# Designing a minibinder against a GTA-gp10 family protein

The target is a GTA-gp10 family protein from Lichenihabitans psoromatis.

Target sequence: MGERQYGVEAIFAGDPVRFDLRPDQASVESLEAAIGSPFAAFTRFRDGLWTISDIRMVLGHAYPDAVLMQGLTRVAAVDAAIVARPAATYAPLAIKILEAFLFGLAADQVRFVEGPAL

Starting binder: SAERARAVLRALFGGNPEKARTGYRHYRLAPDIVLASLGLSDSEREILVAFFRELREYERAGNNLRELTEEEMREMVERVAASA

Backbone model:
Amino acid sequence: MGERQYGVEAIFAGDPVRFDLRPDQASVESLEAAIGSPFAAFTRFRDGLWTISDIRMVLGHAYPDAVLMQGLTRVAAVDAAIVARPAATYAPLAIKILEAFLFGLAADQVRFVEGPAL
Amino acid sequence: SAERARAVLRALFGGNPEKARTGYRHYRLAPDIVLASLGLSDSEREILVAFFRELREYERAGNNLRELTEEEMREMVERVAASA
Repeated sequence: MGERQYGVEAIFAGDPVRFDLRPDQASVESLEAAIGSPFAAFTRFRDGLWTISDIRMVLGHAYPDAVLMQGLTRVAAVDAAIVARPAATYAPLAIKILEAFLFGLAADQVRFVEGPAL
Repeated sequence: SAERARAVLRALFGGNPEKARTGYRHYRLAPDIVLASLGLSDSEREILVAFFRELREYERAGNNLRELTEEEMREMVERVAASA
């Protein structure tokens, strides 16, 4: 019965970032307004039925805002990274963020690693 | 003006190197998205872009943005202000 982890650690835009959808009620309500049920979104993502907006909203809601300059929203910051890469690049990260939020991760599953550089 | 450039950069970053580094890294990836999101006046935008140019030159000189200090950031702010 190990401690479950609810954040995902990744290198994102050149920096280590911990993505966490946060359990406070206002954050959950905002996420649900953007993408609907997080469980339905997770299912949709695994079936390949995501939209770019889905990726943007999951990552944006999970992105830590304390490191951003005044006036730059988490969604805009994440969008900058998303549009710089092929459209599907961050779908696996979004899946893992939703998985961590919905079910928790084992400690050795917290780190998200992109595929090898080509 | 110099005073305005200092005020703009203080308002955006609060002298915080982590915010400067993070802002620059997102700007580098998609400058138009970052600038449009901020809703800056033309003069504020010019000041910000000049500051990001300082960070680009810092990185080009072989420096690590993760090691950017408050003192180094202040020096960059003063160089932007001097050319404002």

Every structure and binding outcome we discuss is computed rather than measured.

## The second helix and its neighbours

We begin with methionine in place of the binder's Thr22. This variant is predicted to gain affinity for the target. Threonine only grazes the surface, whereas methionine rests against the target's Asp15 and Val67, probably thanks to its longer reach. We keep the change.

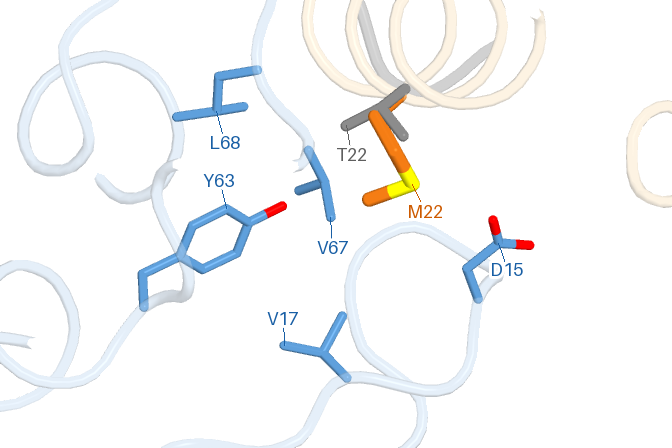
Methionine in place of Thr22 near the target's Asp15 and Val67, with the old side chain gray, the new one orange and target residues blue. Dashes in these pictures mark polar contacts in a single prediction; the text counts only contacts that most of the models share.

Next come aspartate in place of Leu12 and lysine in place of Arg66. Predicted recognition is far poorer than in the best design so far. Leu12 makes a backbone hydrogen bond with the target's Gln70, and Arg66 engages the target's Gly14, Asp15 and Pro16. The variant has no reliable bound arrangement, and we cannot single out either change.

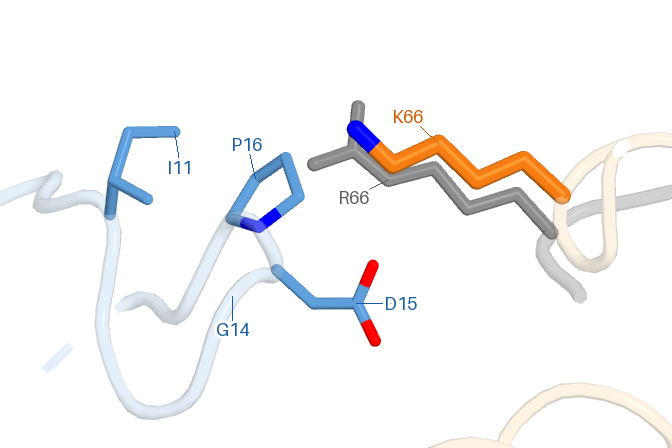
Lysine in place of Arg66, beside the target's Gly14, Asp15 and Pro16.

Assuming the binder acquires alanine in place of Leu29 and asparagine in place of Ala30, the complex is expected to be less stable. Leucine lies against the target's Ala13, Ala81 and Ala84, a patch that alanine hardly reaches, while asparagine still meets the target's Ala80. Lost hydrophobic contact is a plausible cause, though the changes come together.

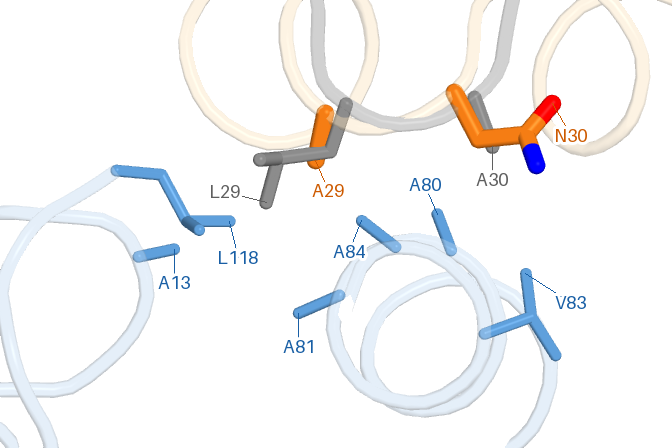
Alanine in place of Leu29 and asparagine in place of Ala30, near the target's Ala13, Ala80 and Ala84.

Now take glutamate in place of Arg25, with asparagine in place of Ala30. Against the best design so far, this pair likely loses heavily on binding. Arg25 forms a salt bridge with the target's Asp15, which glutamate would presumably repel, but the model finds no convincing complex to inspect.

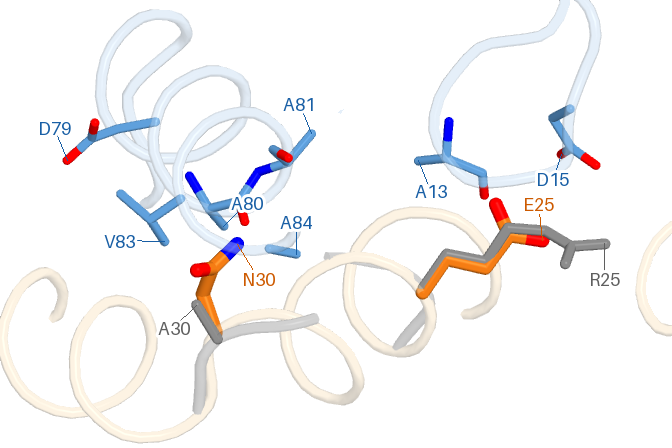
Glutamate in place of Arg25 and asparagine in place of Ala30, laid onto the earlier pose near the target's Asp15 and Ala80.

Following glutamate in place of Arg25 and valine in place of Ile33, the binder is predicted to bind much more weakly. Ile33 normally lies along the target's Ala76, Asp79, Ala80 and Val83, but again no dependable pose emerges. The charge reversal shared by these two trials is the natural suspect, although it is never tested alone.

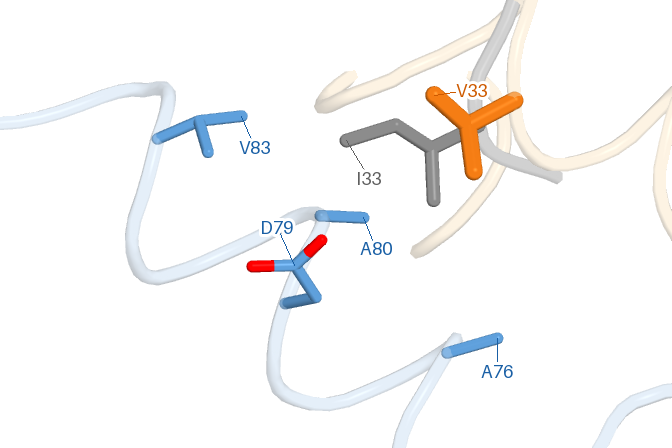
Valine in place of Ile33, laid onto the earlier pose beside the target's Asp79, Ala80 and Val83.

The variant with alanine in place of Gly23 is expected to lose affinity. Its new methyl group meets the target's Met69, which glycine scarcely touches, while the binder's Phe52 loses that same partner. Perhaps the space is already full.

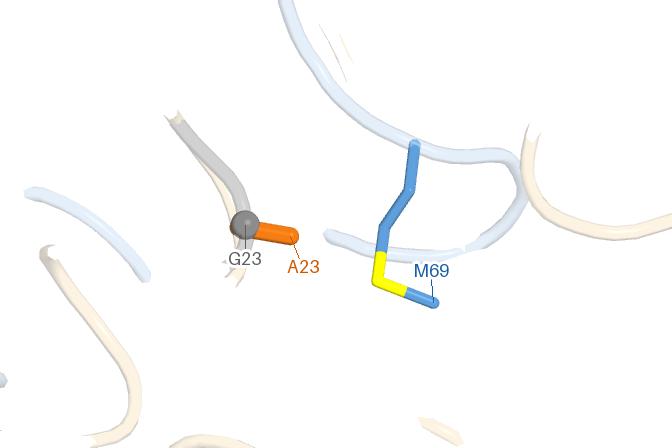
Alanine in place of Gly23, next to the target's Met69.

With isoleucine in place of Arg25, modelled recognition is poorer. The salt bridge to the target's Asp15 disappears, and isoleucine only brushes the target's Ala13. This single change suggests that arginine's charge and reach matter in themselves.

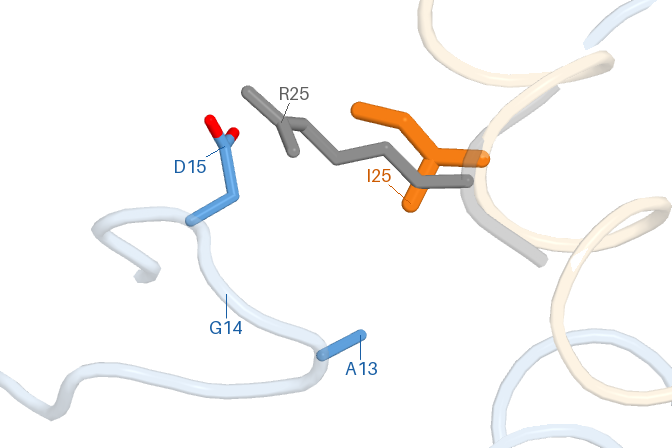
Isoleucine in place of Arg25, near the target's Ala13, Gly14 and Asp15.

Give the binder phenylalanine in place of Leu29, and the computed complex is much less stable. The ring still meets the target's Ala13 and Ala84 but loses Ala81, and the binder's Arg25, His26 and Ile33 also give up contacts. This shallow alanine patch seems to suit leucine's size and shape.

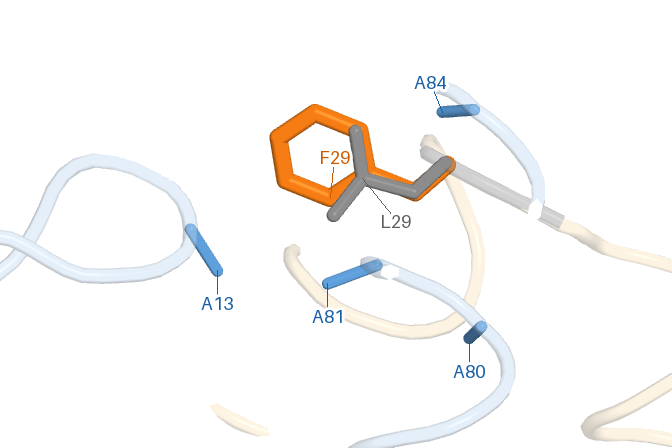
Phenylalanine in place of Leu29, among the target's Ala13, Ala81 and Ala84.

## Around the target's Val67 to Gln70

Against the best design so far, aspartate in place of Ala11 with alanine in place of Leu12 likely ties on binding. The binder's position 11 hardly reaches the target's Gln70 either way, and position 12 keeps its hydrogen bond there. That bond joins backbone atoms, which would explain why leucine is dispensable. We leave the design unchanged.

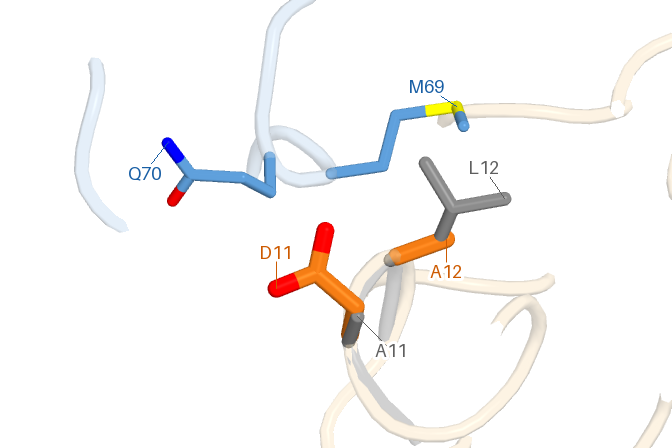
Aspartate in place of Ala11 and alanine in place of Leu12, by the target's Met69 and Gln70.

Following aspartate in place of Glu18, the binder is predicted to bind about as strongly as before. The shorter side chain largely withdraws from the target's Val67, suggesting that glutamate's contact contributes little. Glu18 stays for now.

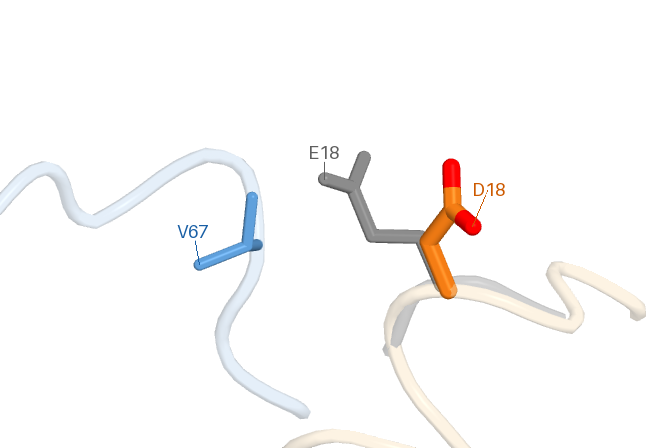
Aspartate in place of Glu18, near the target's Val67.

The variant with proline in place of Leu12 is expected to lose affinity. It keeps the backbone bond to the target's Gln70 and adds contact with Met69, so these contacts do not explain the loss. Proline may strain the binder's first helix.

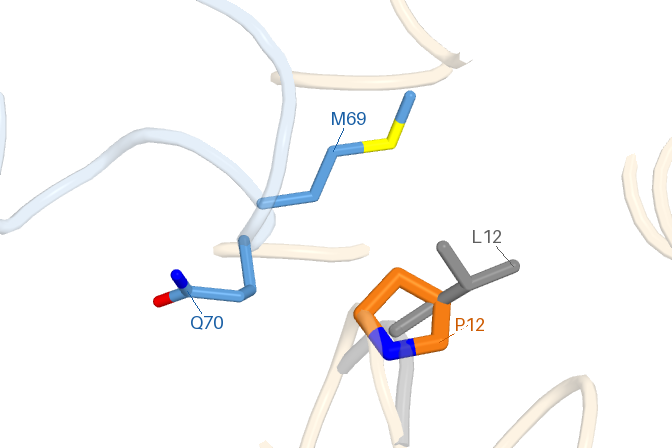
Proline in place of Leu12, beside the target's Met69 and Gln70.

## Facing the target's alanine-rich helix

With tyrosine in place of Ile33, predicted recognition is poorer. Tyrosine gains a hydrogen bond to the target's Asp79 but gives up Ala76 and Val83. An exposed polar bond apparently cannot repay the lost hydrophobic fit.

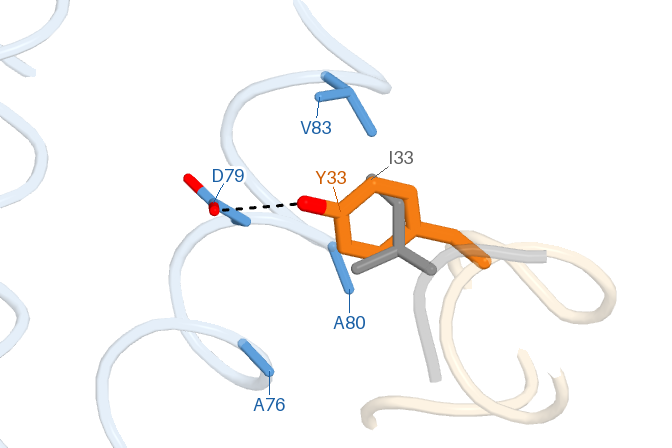
Tyrosine in place of Ile33, along the target's Ala76, Asp79 and Val83.

Assuming the binder acquires phenylalanine in place of His26, the complex is expected to be more stable. Histidine hydrogen-bonds to the target's Tyr63 and the backbone of Ala77. Phenylalanine gives up those bonds but stays against both residues and also reaches the target's Leu68 and Ala80. This largely nonpolar site probably prefers a nonpolar ring, and we carry the change forward.

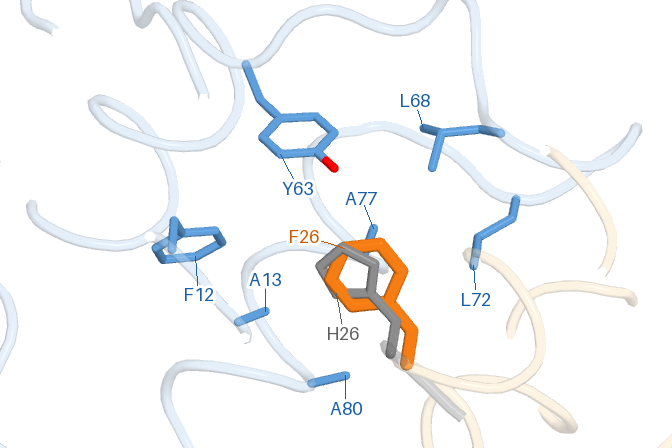
Phenylalanine in place of His26, among the target's Tyr63, Leu68, Ala77 and Ala80.

Against the best design so far, valine in place of Glu18 with serine in place of Ala30 likely wins on binding. Valine offers the target's Val67 a hydrophobic partner, while serine keeps alanine's contact with the target's Ala80 and adds a hydrogen bond to its backbone. Either could help, and we keep both.

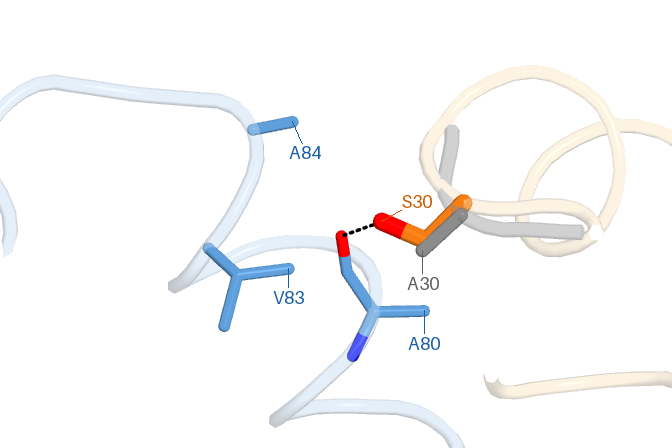
Serine in place of Ala30, near the target's Ala80, Val83 and Ala84.

## Across the contacts with Asp15, Met69 and Asp79

Following leucine in place of Met22, the binder is predicted to bind about as strongly as before. Both side chains rest on the target's Asp15 and Val67, so a sizeable hydrophobic group seems sufficient. Methionine stays.

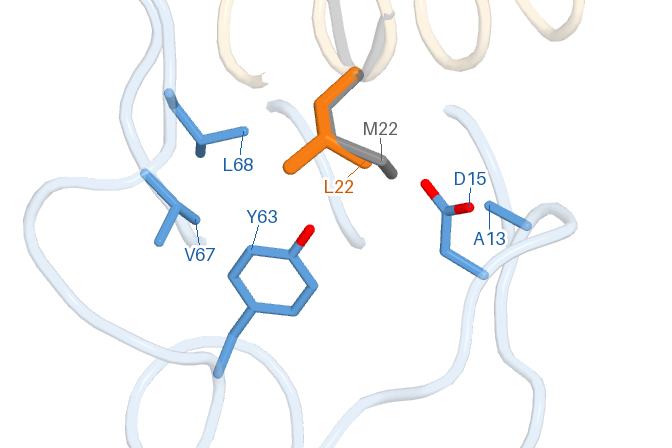
Leucine in place of Met22, beside the target's Asp15 and Val67.

The variant with glutamine in place of Leu12 and valine in place of Lys19 is expected to lose affinity. Glutamine preserves the backbone bond to the target's Gln70 and adds contact with Met69. Valine also meets the target's Met69 but trades Leu68 for Val67. That trade may be costly, though neither change is isolated.

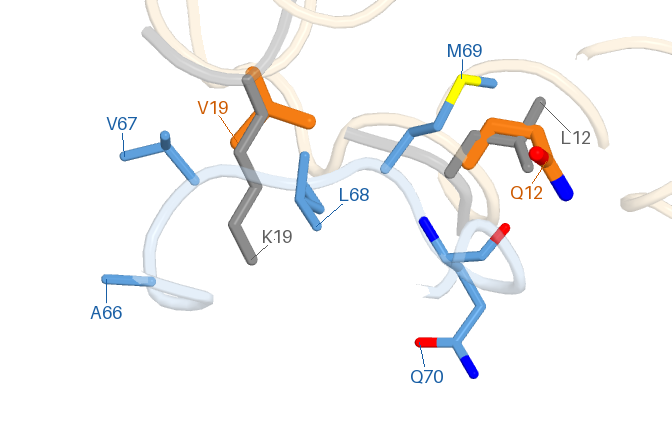
Glutamine in place of Leu12 and valine in place of Lys19, along the target's Val67 to Gln70.

With isoleucine in place of Phe13, modelled recognition is about equal to that of the best design so far. Either residue sits against the target's Met69, so an aromatic ring appears unnecessary. We retain Phe13.

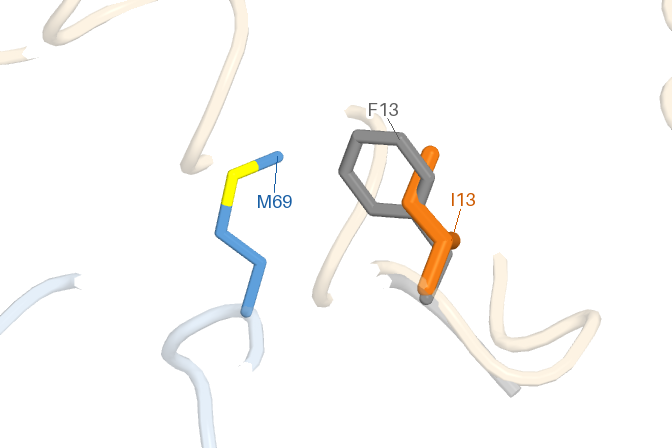
Isoleucine in place of Phe13, next to the target's Met69.

Give the binder aspartate in place of Ile33, and the computed complex is less stable. Isoleucine's contacts with the target's Asp79, Ala80 and Val83 give way to a negative charge close to Asp79. Repulsion and lost packing probably both contribute.

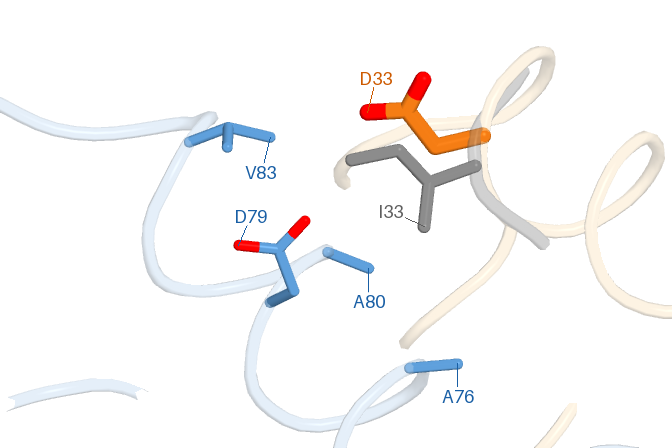
Aspartate in place of Ile33, near the target's Asp79, Ala80 and Val83.

Against the best design so far, glycine in place of Arg21 likely loses on binding. Arginine's salt bridge to the target's Asp15 vanishes, and glycine makes no lasting contact. Glycine may also loosen the binder's second helix.

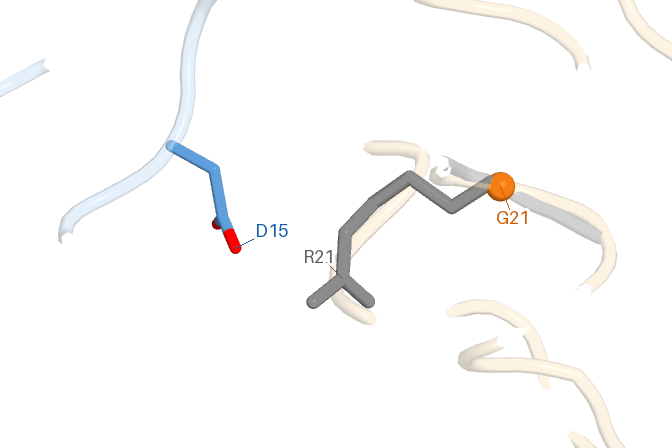
Glycine in place of Arg21, near the target's Asp15.

## What this target wants

The best design overall carries valine in place of Glu18, methionine in place of Thr22, phenylalanine in place of His26 and serine in place of Ala30. It is predicted to bind far better than the starting design, with a confidently modelled interface.

Final binder: SAERARAVLRALFGGNPVKARMGYRFYRLSPDIVLASLGLSDSEREILVAFFRELREYERAGNNLRELTEEEMREMVERVAASA

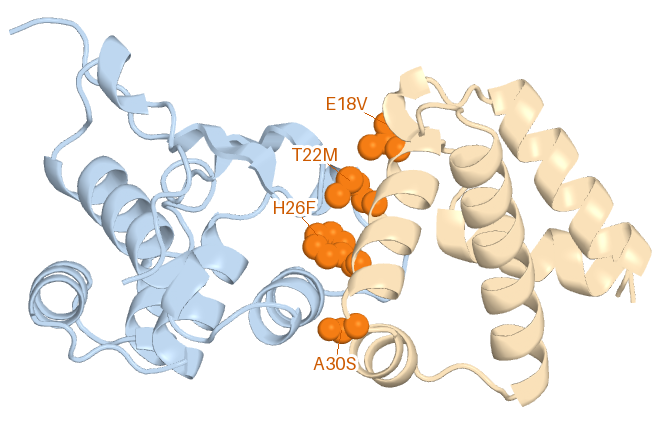
The final complex, with the target pale blue, the binder pale orange and side chains that differ from the start as orange spheres.

The predictions favor positive charge around the target's Asp15, where the binder's Arg21 and Arg25 form salt bridges and Arg66 lies alongside. Beside that cluster, they favor hydrophobic side chains of fitting size: methionine or leucine at binder position 22, phenylalanine at 26, leucine at 29 and isoleucine at 33. Val18 and Ser30 are favored as a pair.

Around the target's Met69, the predictions accept phenylalanine or isoleucine at binder position 13 and prefer glycine to alanine at 23, while position 12 supplies a backbone bond to the target's Gln70. They discourage acidic residues facing the target's Asp15 or Asp79, large rings at binder positions 29 and 33, and proline at 12. An added contact or hydrogen bond seems to help only when the surrounding fit survives.